# Fitting a minibinder to a Phascolarctobacterium helix-turn-helix protein

The chemical problem at this site was how to cover greasy side chains that lay among charged residues and exposed loop backbone. Burying hydrocarbon is generally favorable, but a polar group that loses its water in the process needs a new partner. The target was a helix-turn-helix domain-containing protein from Phascolarctobacterium, and the binder was a helical miniprotein of 63 residues.

Target sequence: MMPIEDIKRNFSETLKAIMQKHGKTQGDLVKDLNFRQATVSDWLNGKKYPRMDKIEKLANYFDISINELLLQSVTVPVPASSSLSLTQQEETHIKKYRQLDADGKEEIDDIIDVKLAKLQRKAEEDVESLG

Starting binder: STRDRIRRVVADFARLYRRALREGDRAVEQAIESAFFEVFSFFDSDEDYDLFIRLLFNALRAA

Computed backbone of the complex, before any changes:
């Protein structure tokens, strides 16, 4: 389940994209929807997430669905590898791995297998010593 | 409990809403959205709202 801080960041990115697509500025939201400028700024900077009444106003204003407003950045088509819940560091590692030739990929695969096998043996030993 | 109620209502909403989206019935989509906004317009605490939002994201992404 996604942490609230990641949801705040996702909303910031989605709102920016929707505003750009519809040619709306922060000032437009303040004026047209009677929002406080500080509140809109906090949403755009990922500091806060809007309550449901604000979400409803935004959806009606842009004439979009809840799905588009809340999940558009998350629901954008992404290569199959991104369908996994990967950290930024893991994404960077995968990009490097893809640049390797076949011999390099095989060598890395072998190293990973050895490391995982070693960790599994150590974990089994630790369980036995605890008891 | 409040958490169990939130979980159940969010799951039901997500199921109905995804069906309406798949079928392209905008009138049904809007009716579901309006009912959902009314049901979830009031939360007693920030913790309950955060739980609701996390459950909603999970339910919509699971589609």
């Amino acid at each position: 389940m996604m942490p609230i801080e990641d949801i705040k960041r996702n909303f910031s990115e989605t709102l920016k994209a929707i505003m750009q697509k519809h040619g709306k500025t922060q000032g437009d939201l303040v004026k047209d929807l009677n929002f406080r400028q500080a509140t809109v700024s906090d949403w755009l900077n990922g500091k806060k997430y809007p309550r449901m009444d604000k979400i409803e106003k935004l959806a009606n204003y842009f004439d979009i669905s809840i799905n588009e407003l809340l999940l558009q950045s998350v629901t954008v088509p992404v290569p199959a590898s991104s369908s996994l819940s990967l950290t930024q560091q893991e994404e960077t590692h995968i990009k490097k791995y893809r640049q390797l030739d076949a011999d390099g990929k095989e060598e890395i695969d072998d190293i990973i297998d050895v490391k995982l096998a070693k960790l599994q043996r150590k974990a089994e030993e630790d369980v036995e010593s605890l008891g | 409990s409040t958490r169990d109620r939130i979980r159940r209502v969010v799951a039901d909403f997500a199921r109905l809403y995804r069906r309406a989206l798949r079928e392209g019935d905008r009138a049904v989509e809007q009716a579901i959205e309006s009912a959902f906004f009314e049901v979830f317009s009031f939360f007693d605490s920030d913790e309950d709202y955060d739980l609701f939002i996390r459950l909603l994201f999970n339910a919509l992404r699971a589609a």

All structures and outcomes here came from a prediction model, not from experiments, and real binding may differ. Each candidate was made from the current lead, the best design up to that point, and compared with it.

## The aromatic face of helices 2 and 3

The first candidate combined p.Phe40Tyr with p.Phe57Asp and ranked far worse than the starting design. Binder Phe57, on helix 3, had rested against target Met2, Ile7, Asn10 and Leu71, while Phe40, on helix 2, only grazed target Met52. The candidate could not be placed reliably on the target. A carboxylate in that mostly nonpolar patch was a likely cause, although the two substitutions were not separated.

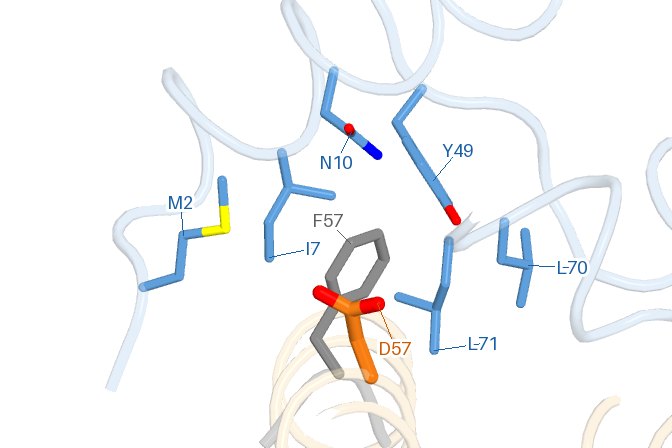
The p.Phe57Asp substitution laid onto the earlier pose near target Met2, Ile7, Asn10 and Leu71, with the old side chain gray, the new one orange and target residues blue. Each close-up shows one of several predicted models, with close polar atoms joined by dashes; the discussion ignores those that don't recur across predictions.

Pairing p.Phe40Ile with p.Tyr49Met was predicted to impair binding severely. Binder Tyr49, on helix 3, had lain along target Pro50, Arg51 and Met52, hydrogen bonding to the backbone of Pro50 and Met52. Methionine offers neither a ring nor a hydroxyl, which may explain why no dependable pose emerged. A contribution from Ile40 could not be excluded.

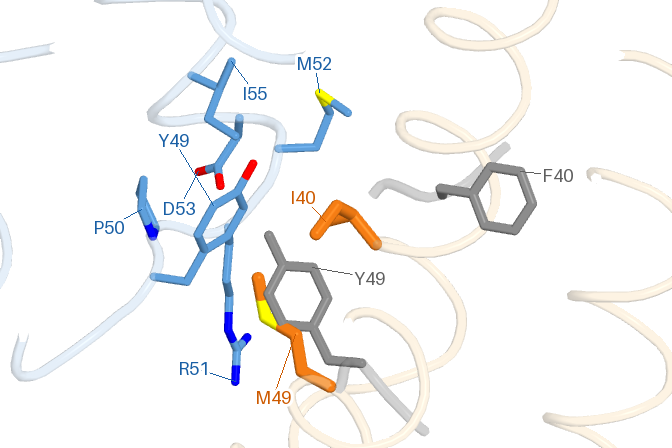
The p.Tyr49Met and p.Phe40Ile substitutions beside target Pro50, Arg51 and Met52.

On its own, p.Phe37Tyr ranked worse. Binder Phe37, on helix 2, had nestled among target Met52, Ile55, Glu56 and Ile66. An extra hydroxyl may have been hard to accommodate in that particular arrangement, but the new pose was too uncertain to show it.

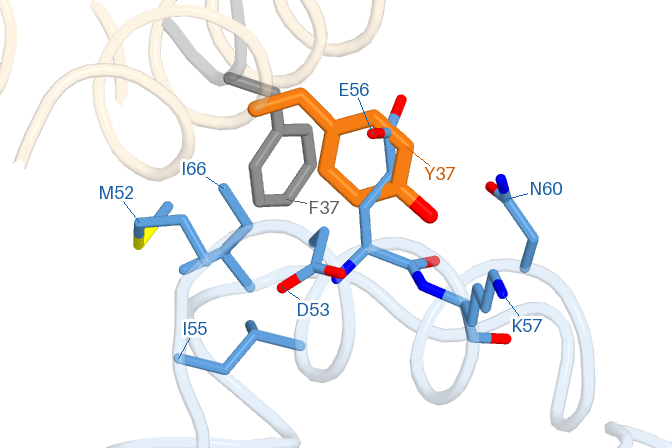
The p.Phe37Tyr substitution laid onto the earlier pose, with target Met52, Ile55, Glu56 and Ile66.

With p.Tyr49Thr, the design ranked far worse, and no trustworthy complex was modelled. Threonine retains a hydroxyl, but it was probably too short to reach the backbone of target Pro50 and Met52 or cover the loop as tyrosine had. Changing this one binder position was enough for a large loss.

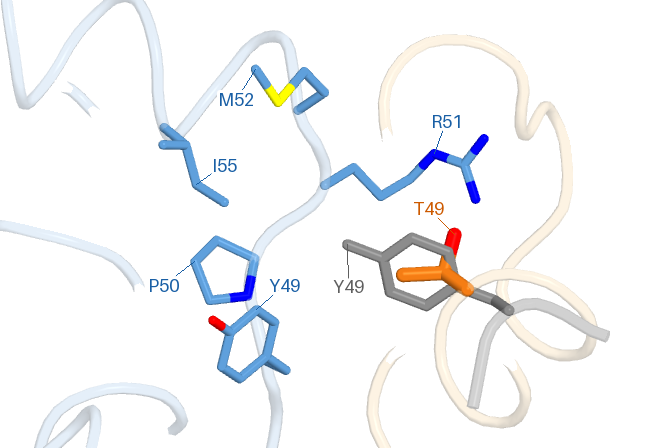
The p.Tyr49Thr substitution facing target Pro50, Arg51 and Met52.

The candidate carrying p.Ile53Ser and p.Phe57Leu ranked far worse. Binder Ile53 had touched target Ile7 and Tyr49, one helical turn from Phe57, which also met target Ile7. Shrinking both presumably removed too much nonpolar surface from helix 3. The placement was unreliable, and each substitution's share remained unknown.

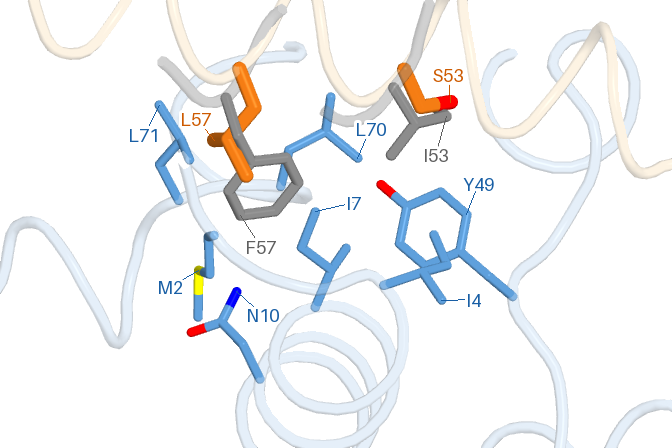
The p.Phe57Leu and p.Ile53Ser substitutions laid onto the earlier pose, near target Ile7, Tyr49 and Leu71.

## Around the target's Arg51 loop and N-terminus

The p.Phe40Glu substitution left the ranking about the same. Where phenylalanine had skimmed target Met52, glutamate contacted Arg51 and Met52 and hydrogen bonded to the Met52 backbone. The binder shifted, gaining contacts that included a salt bridge from its Asp50 to target Lys8. However, binder Phe36 lost target Met52, Phe37 lost target Ile55, and binder Tyr49 lost its bond to the Met52 backbone. Gains and losses apparently cancelled, and the starting design remained the current lead.

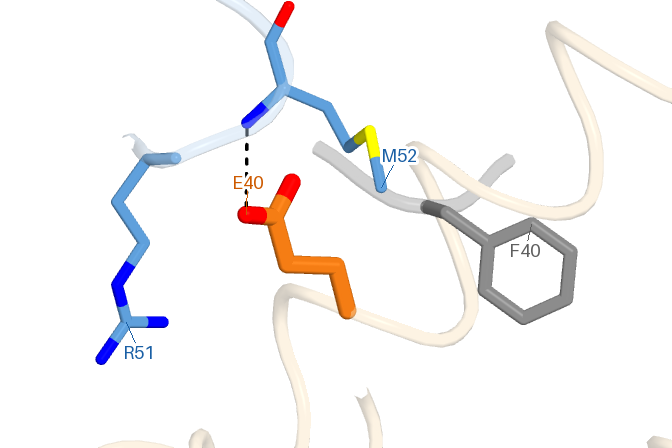
The p.Phe40Glu substitution next to target Arg51 and Met52.

Together, p.Asp25Pro and p.Arg54Glu were predicted to improve binding, and both were carried forward. On helix 2, Asp25 had lacked a steady partner, whereas Pro25 made a backbone hydrogen bond with target Asn67. On helix 3, Arg54 had touched target Met1 and Ile7 and bonded to the Met2 backbone. Glu54 instead lay against Ile4 and Ile7 and bonded to the Ile4 backbone, plausibly because free amide NH groups at the start of a helix suit a carboxylate.

The pose also moved. Binder Asp50 paired with target Lys8, Phe57 reached target Val74 and Asn58 reached target Met1, while Phe37 lost contacts with target Met52, Ile55 and Glu56. Neither substitution could be credited alone.

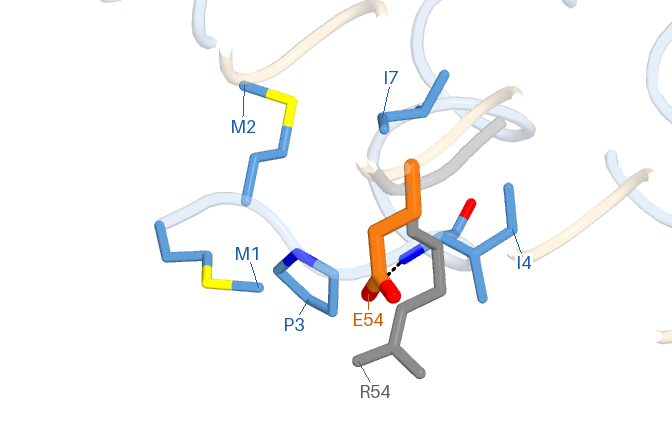
The p.Arg54Glu substitution near target Met1, Met2, Ile4 and Ile7, with the old binder laid onto the new pose.

Combining p.Asp46Glu and p.Leu60Pro gave a candidate that ranked far worse than the current lead. Binder Asp46 had formed a salt bridge with target Arg51, and Leu60 had touched target Val74. No credible pose remained. Glutamate preserves the charge, so disruption of helix 3 by proline seemed the likelier cause, though the longer acid might also have fitted poorly.

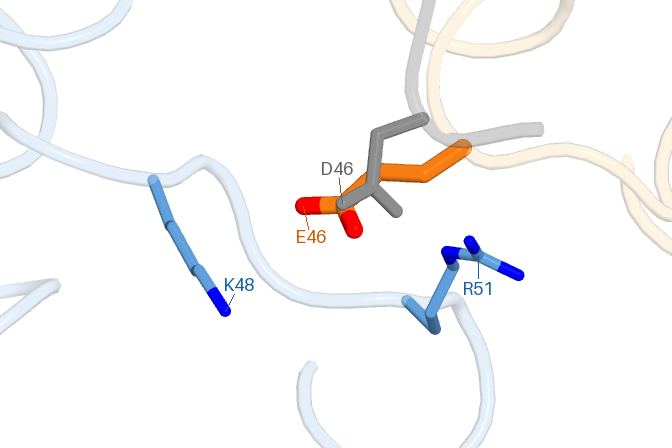
The p.Asp46Glu substitution laid onto the earlier pose, beside target Lys48 and Arg51.

The single substitution p.Asp50Ala was predicted to impair binding greatly. Binder Asp50, on helix 3, had leaned on target Ile4 while pairing with Lys8. Alanine favors helices but cannot form a salt bridge, and the candidate found no convincing placement. This suggested that the charge pair helped to position helix 3.

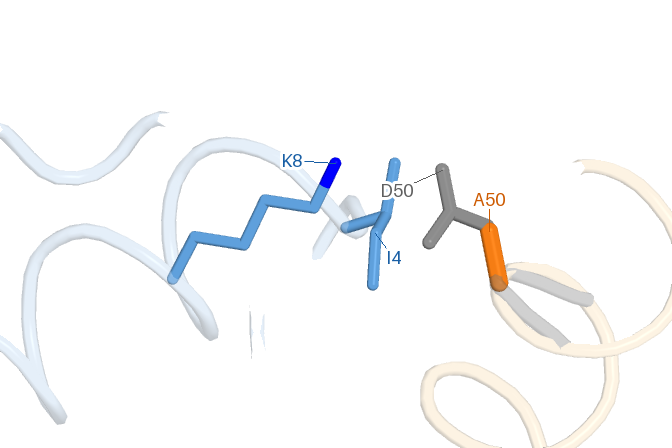
The p.Asp50Ala substitution laid onto the earlier pose, with target Ile4 and Lys8.

The p.Phe57Trp candidate ranked about level with the current lead and was not retained. Phenylalanine had contacted target Ile7, Tyr49, Leu70 and Val74, whereas tryptophan touched Met2 and Ile7 and hydrogen bonded to the Leu70 backbone. Other contacts came and went, including the loss of binder Leu60 against target Val74. The patch appeared to accept a larger aromatic ring without rewarding it.

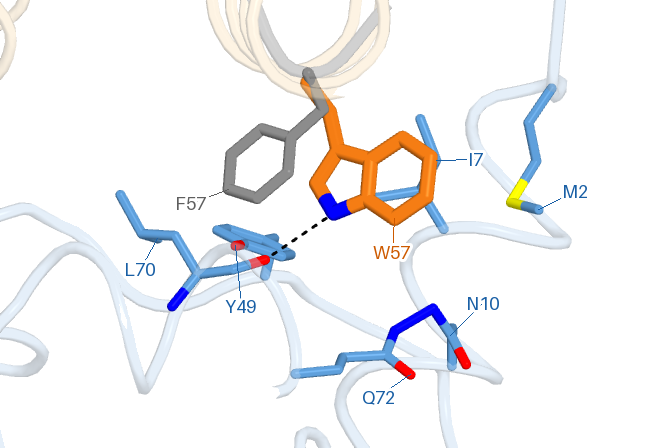
The p.Phe57Trp substitution among target Met2, Ile7, Tyr49 and Leu70, with the old binder laid onto the new pose.

Applied to the current lead, now bearing Pro25 and Glu54, p.Phe40Glu ranked far better and was kept. Phe40 had no persistent target contact in this background. Glu40 lay against target Arg51 and hydrogen bonded to the Met52 backbone, while binder Glu54 gained contact with target Met1. Unlike its earlier appearance, the substitution cost no contacts elsewhere. The already shifted pose may have let the carboxylate reach the loop without further rearrangement.

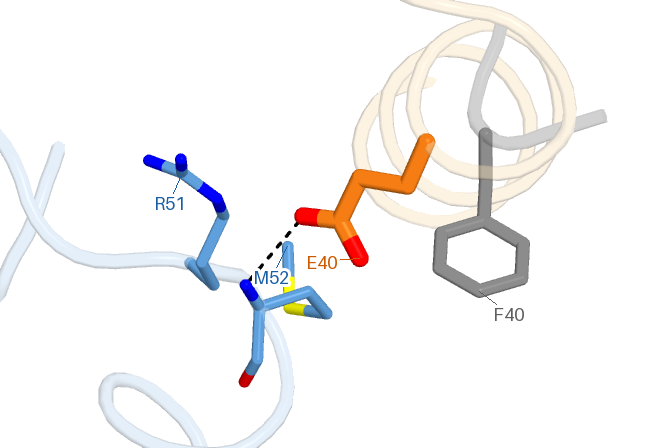
The p.Phe40Glu substitution at the target loop containing Arg51 and Met52.

## The surface around target Met52 and Glu56

The charge reversal p.Glu33Lys was predicted to improve binding and became part of the current lead. Binder Glu33, on helix 2, had touched target Met52 and Ile66 but sat near the negative charge of Glu56. Lysine kept both nonpolar contacts and formed a salt bridge with Glu56. Turning repulsion into attraction was the simplest explanation.

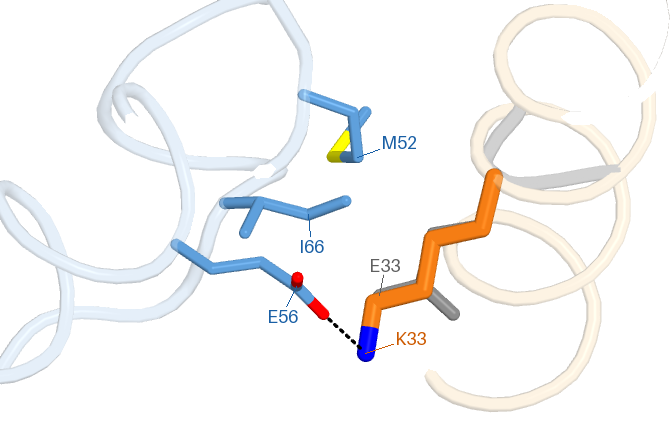
The p.Glu33Lys substitution beside target Met52, Glu56 and Ile66.

A candidate with p.Phe37Tyr and p.Leu60Ile ranked better, so both were adopted. Tyr37 preserved the ring's contact with target Met52 and added a hydrogen bond to Glu56. Ile60 touched target Leu71 and Val74 as leucine had, and binder Ile32 gained contact with Leu71. Tyrosine had fared worse in the starting design, where position 37 had more target neighbors. Its hydroxyl may now have had room to find a partner, although Ile60 could also have supplied the gain.

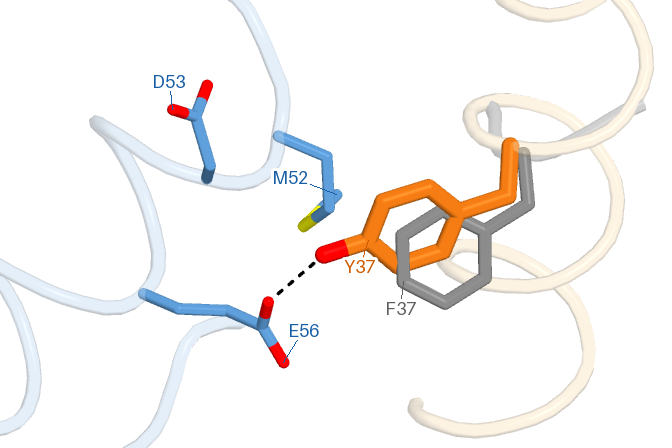
The p.Phe37Tyr substitution with target Met52, Asp53 and Glu56.

Introducing p.Tyr37Asn with p.Tyr49Arg was predicted to impair binding. Asn37 lost the bond to target Glu56 and scarcely reached Met52. Binder Arg49 bonded to the backbone of target Tyr49, but gave up the ring's contacts along the loop and brought a positive charge near target Arg51. The salt bridge from binder Asp46 to Arg51 also disappeared. Lost aromatic surface and repulsion could both have contributed.

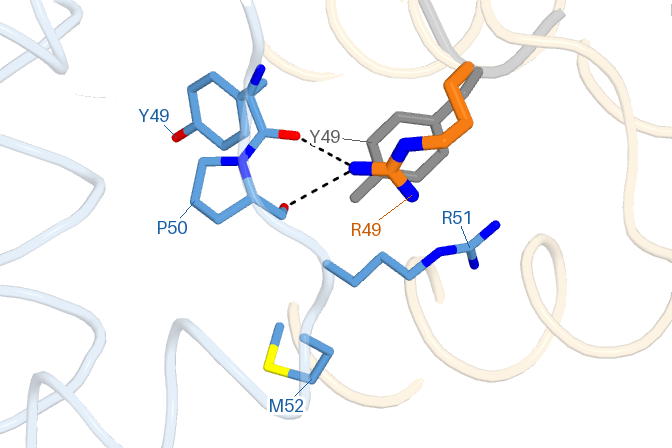
The binder's p.Tyr49Arg substitution against target Tyr49, Pro50, Arg51 and Met52.

## The edge from target Ile66 to Val74

Predicted binding was essentially unchanged by p.Glu29Gln plus p.Ile60Val, and neither was kept. Gln29, on helix 2, touched target Ile66 just as glutamate had. Val60 still met target Leu71 and Val74, and binder Phe36 gained contact with target Leu70. Neither the charge at position 29 nor the extra carbon at position 60 seemed important.

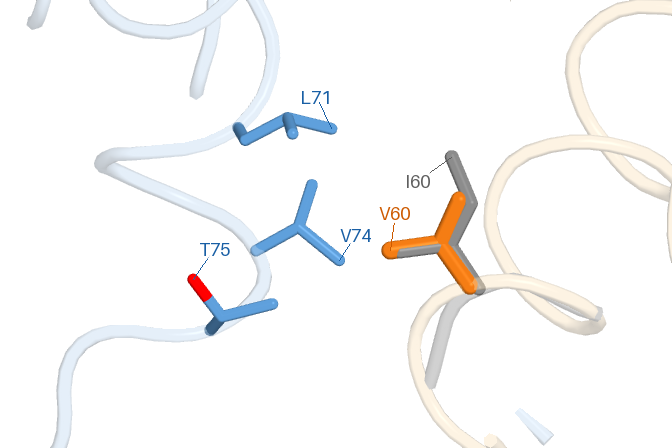
The p.Ile60Val substitution near target Leu71, Val74 and Thr75.

With p.Glu29Ser, the design ranked about the same, leaving the current lead in place. Serine maintained contact with target Ile66 and added a hydrogen bond to Asn67, while binder Ile32 also reached Ile66. The added contacts brought no evident benefit, perhaps because the new bond merely replaced one with water.

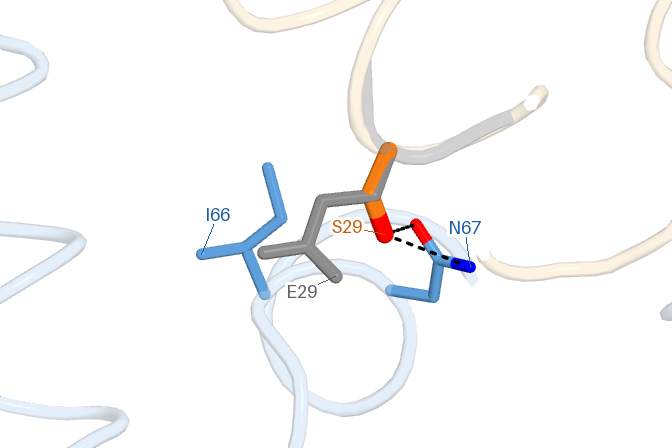
The p.Glu29Ser substitution beside target Ile66 and Asn67, with the old binder laid onto the new pose.

## Helix 3 between target Lys8 and Arg51

The combination of p.Asp46Asn and p.Ile53Arg ranked far worse. Neutral Asn46 lost the salt bridge to target Arg51. Ile53 had rested on target Ile4 and Tyr49; arginine still touched Tyr49 and bonded to its backbone, but left Ile4 and approached the like charge of Lys8. Binder Lys33 and Phe36 also lost contacts, and binder Tyr49 lost its bond to the target Pro50 backbone. Both substitutions made helix 3 more positive opposite basic residues, so either could have been responsible.

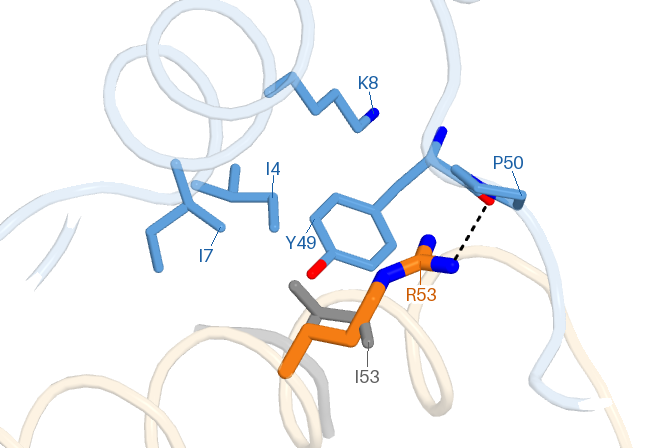
The p.Ile53Arg substitution among target Ile4, Ile7, Lys8 and Tyr49.

## The whole interface

The best design overall carried p.Asp25Pro, p.Glu33Lys, p.Phe37Tyr, p.Phe40Glu, p.Arg54Glu and p.Leu60Ile. It ranked far better than the start, and its interface was predicted with confidence.

Final binder: STRDRIRRVVADFARLYRRALREGPRAVEQAIKSAFYEVESFFDSDEDYDLFIELLFNAIRAA

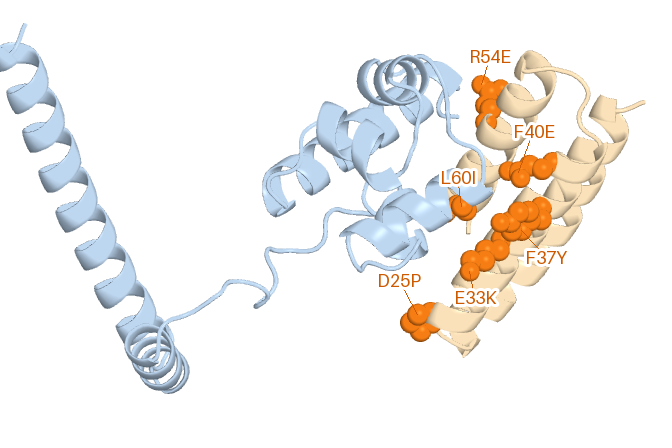
The final complex, with the target pale blue, the binder pale orange and side chains that differ from the start as orange spheres.

The predictions favored an aromatic and aliphatic center on the binder: Tyr49 along the target's Pro50 loop, Ile53 against target Ile4 and Tyr49, and phenylalanine or tryptophan at position 57 over target Ile7. Binder Phe36 also sat in this center but was never varied. At the edge, position 60 accepted isoleucine or valine, and position 29 tolerated several polar side chains.

Around that center, they favored matched polar partners. These were binder Asp46 and Asp50 opposite target Arg51 and Lys8, binder Lys33 opposite target Glu56, and binder Glu40 at the target Met52 backbone. Glu40 helped only once Pro25 and Glu54 were present, and Tyr37 was favored only in a later background alongside Ile60.

The predictions disfavored candidates that replaced binder Tyr49, shrank or charged the nonpolar residues at positions 53 and 57, removed the acids facing target Lys8 and Arg51, brought arginine near those basic residues, or put proline into helix 3.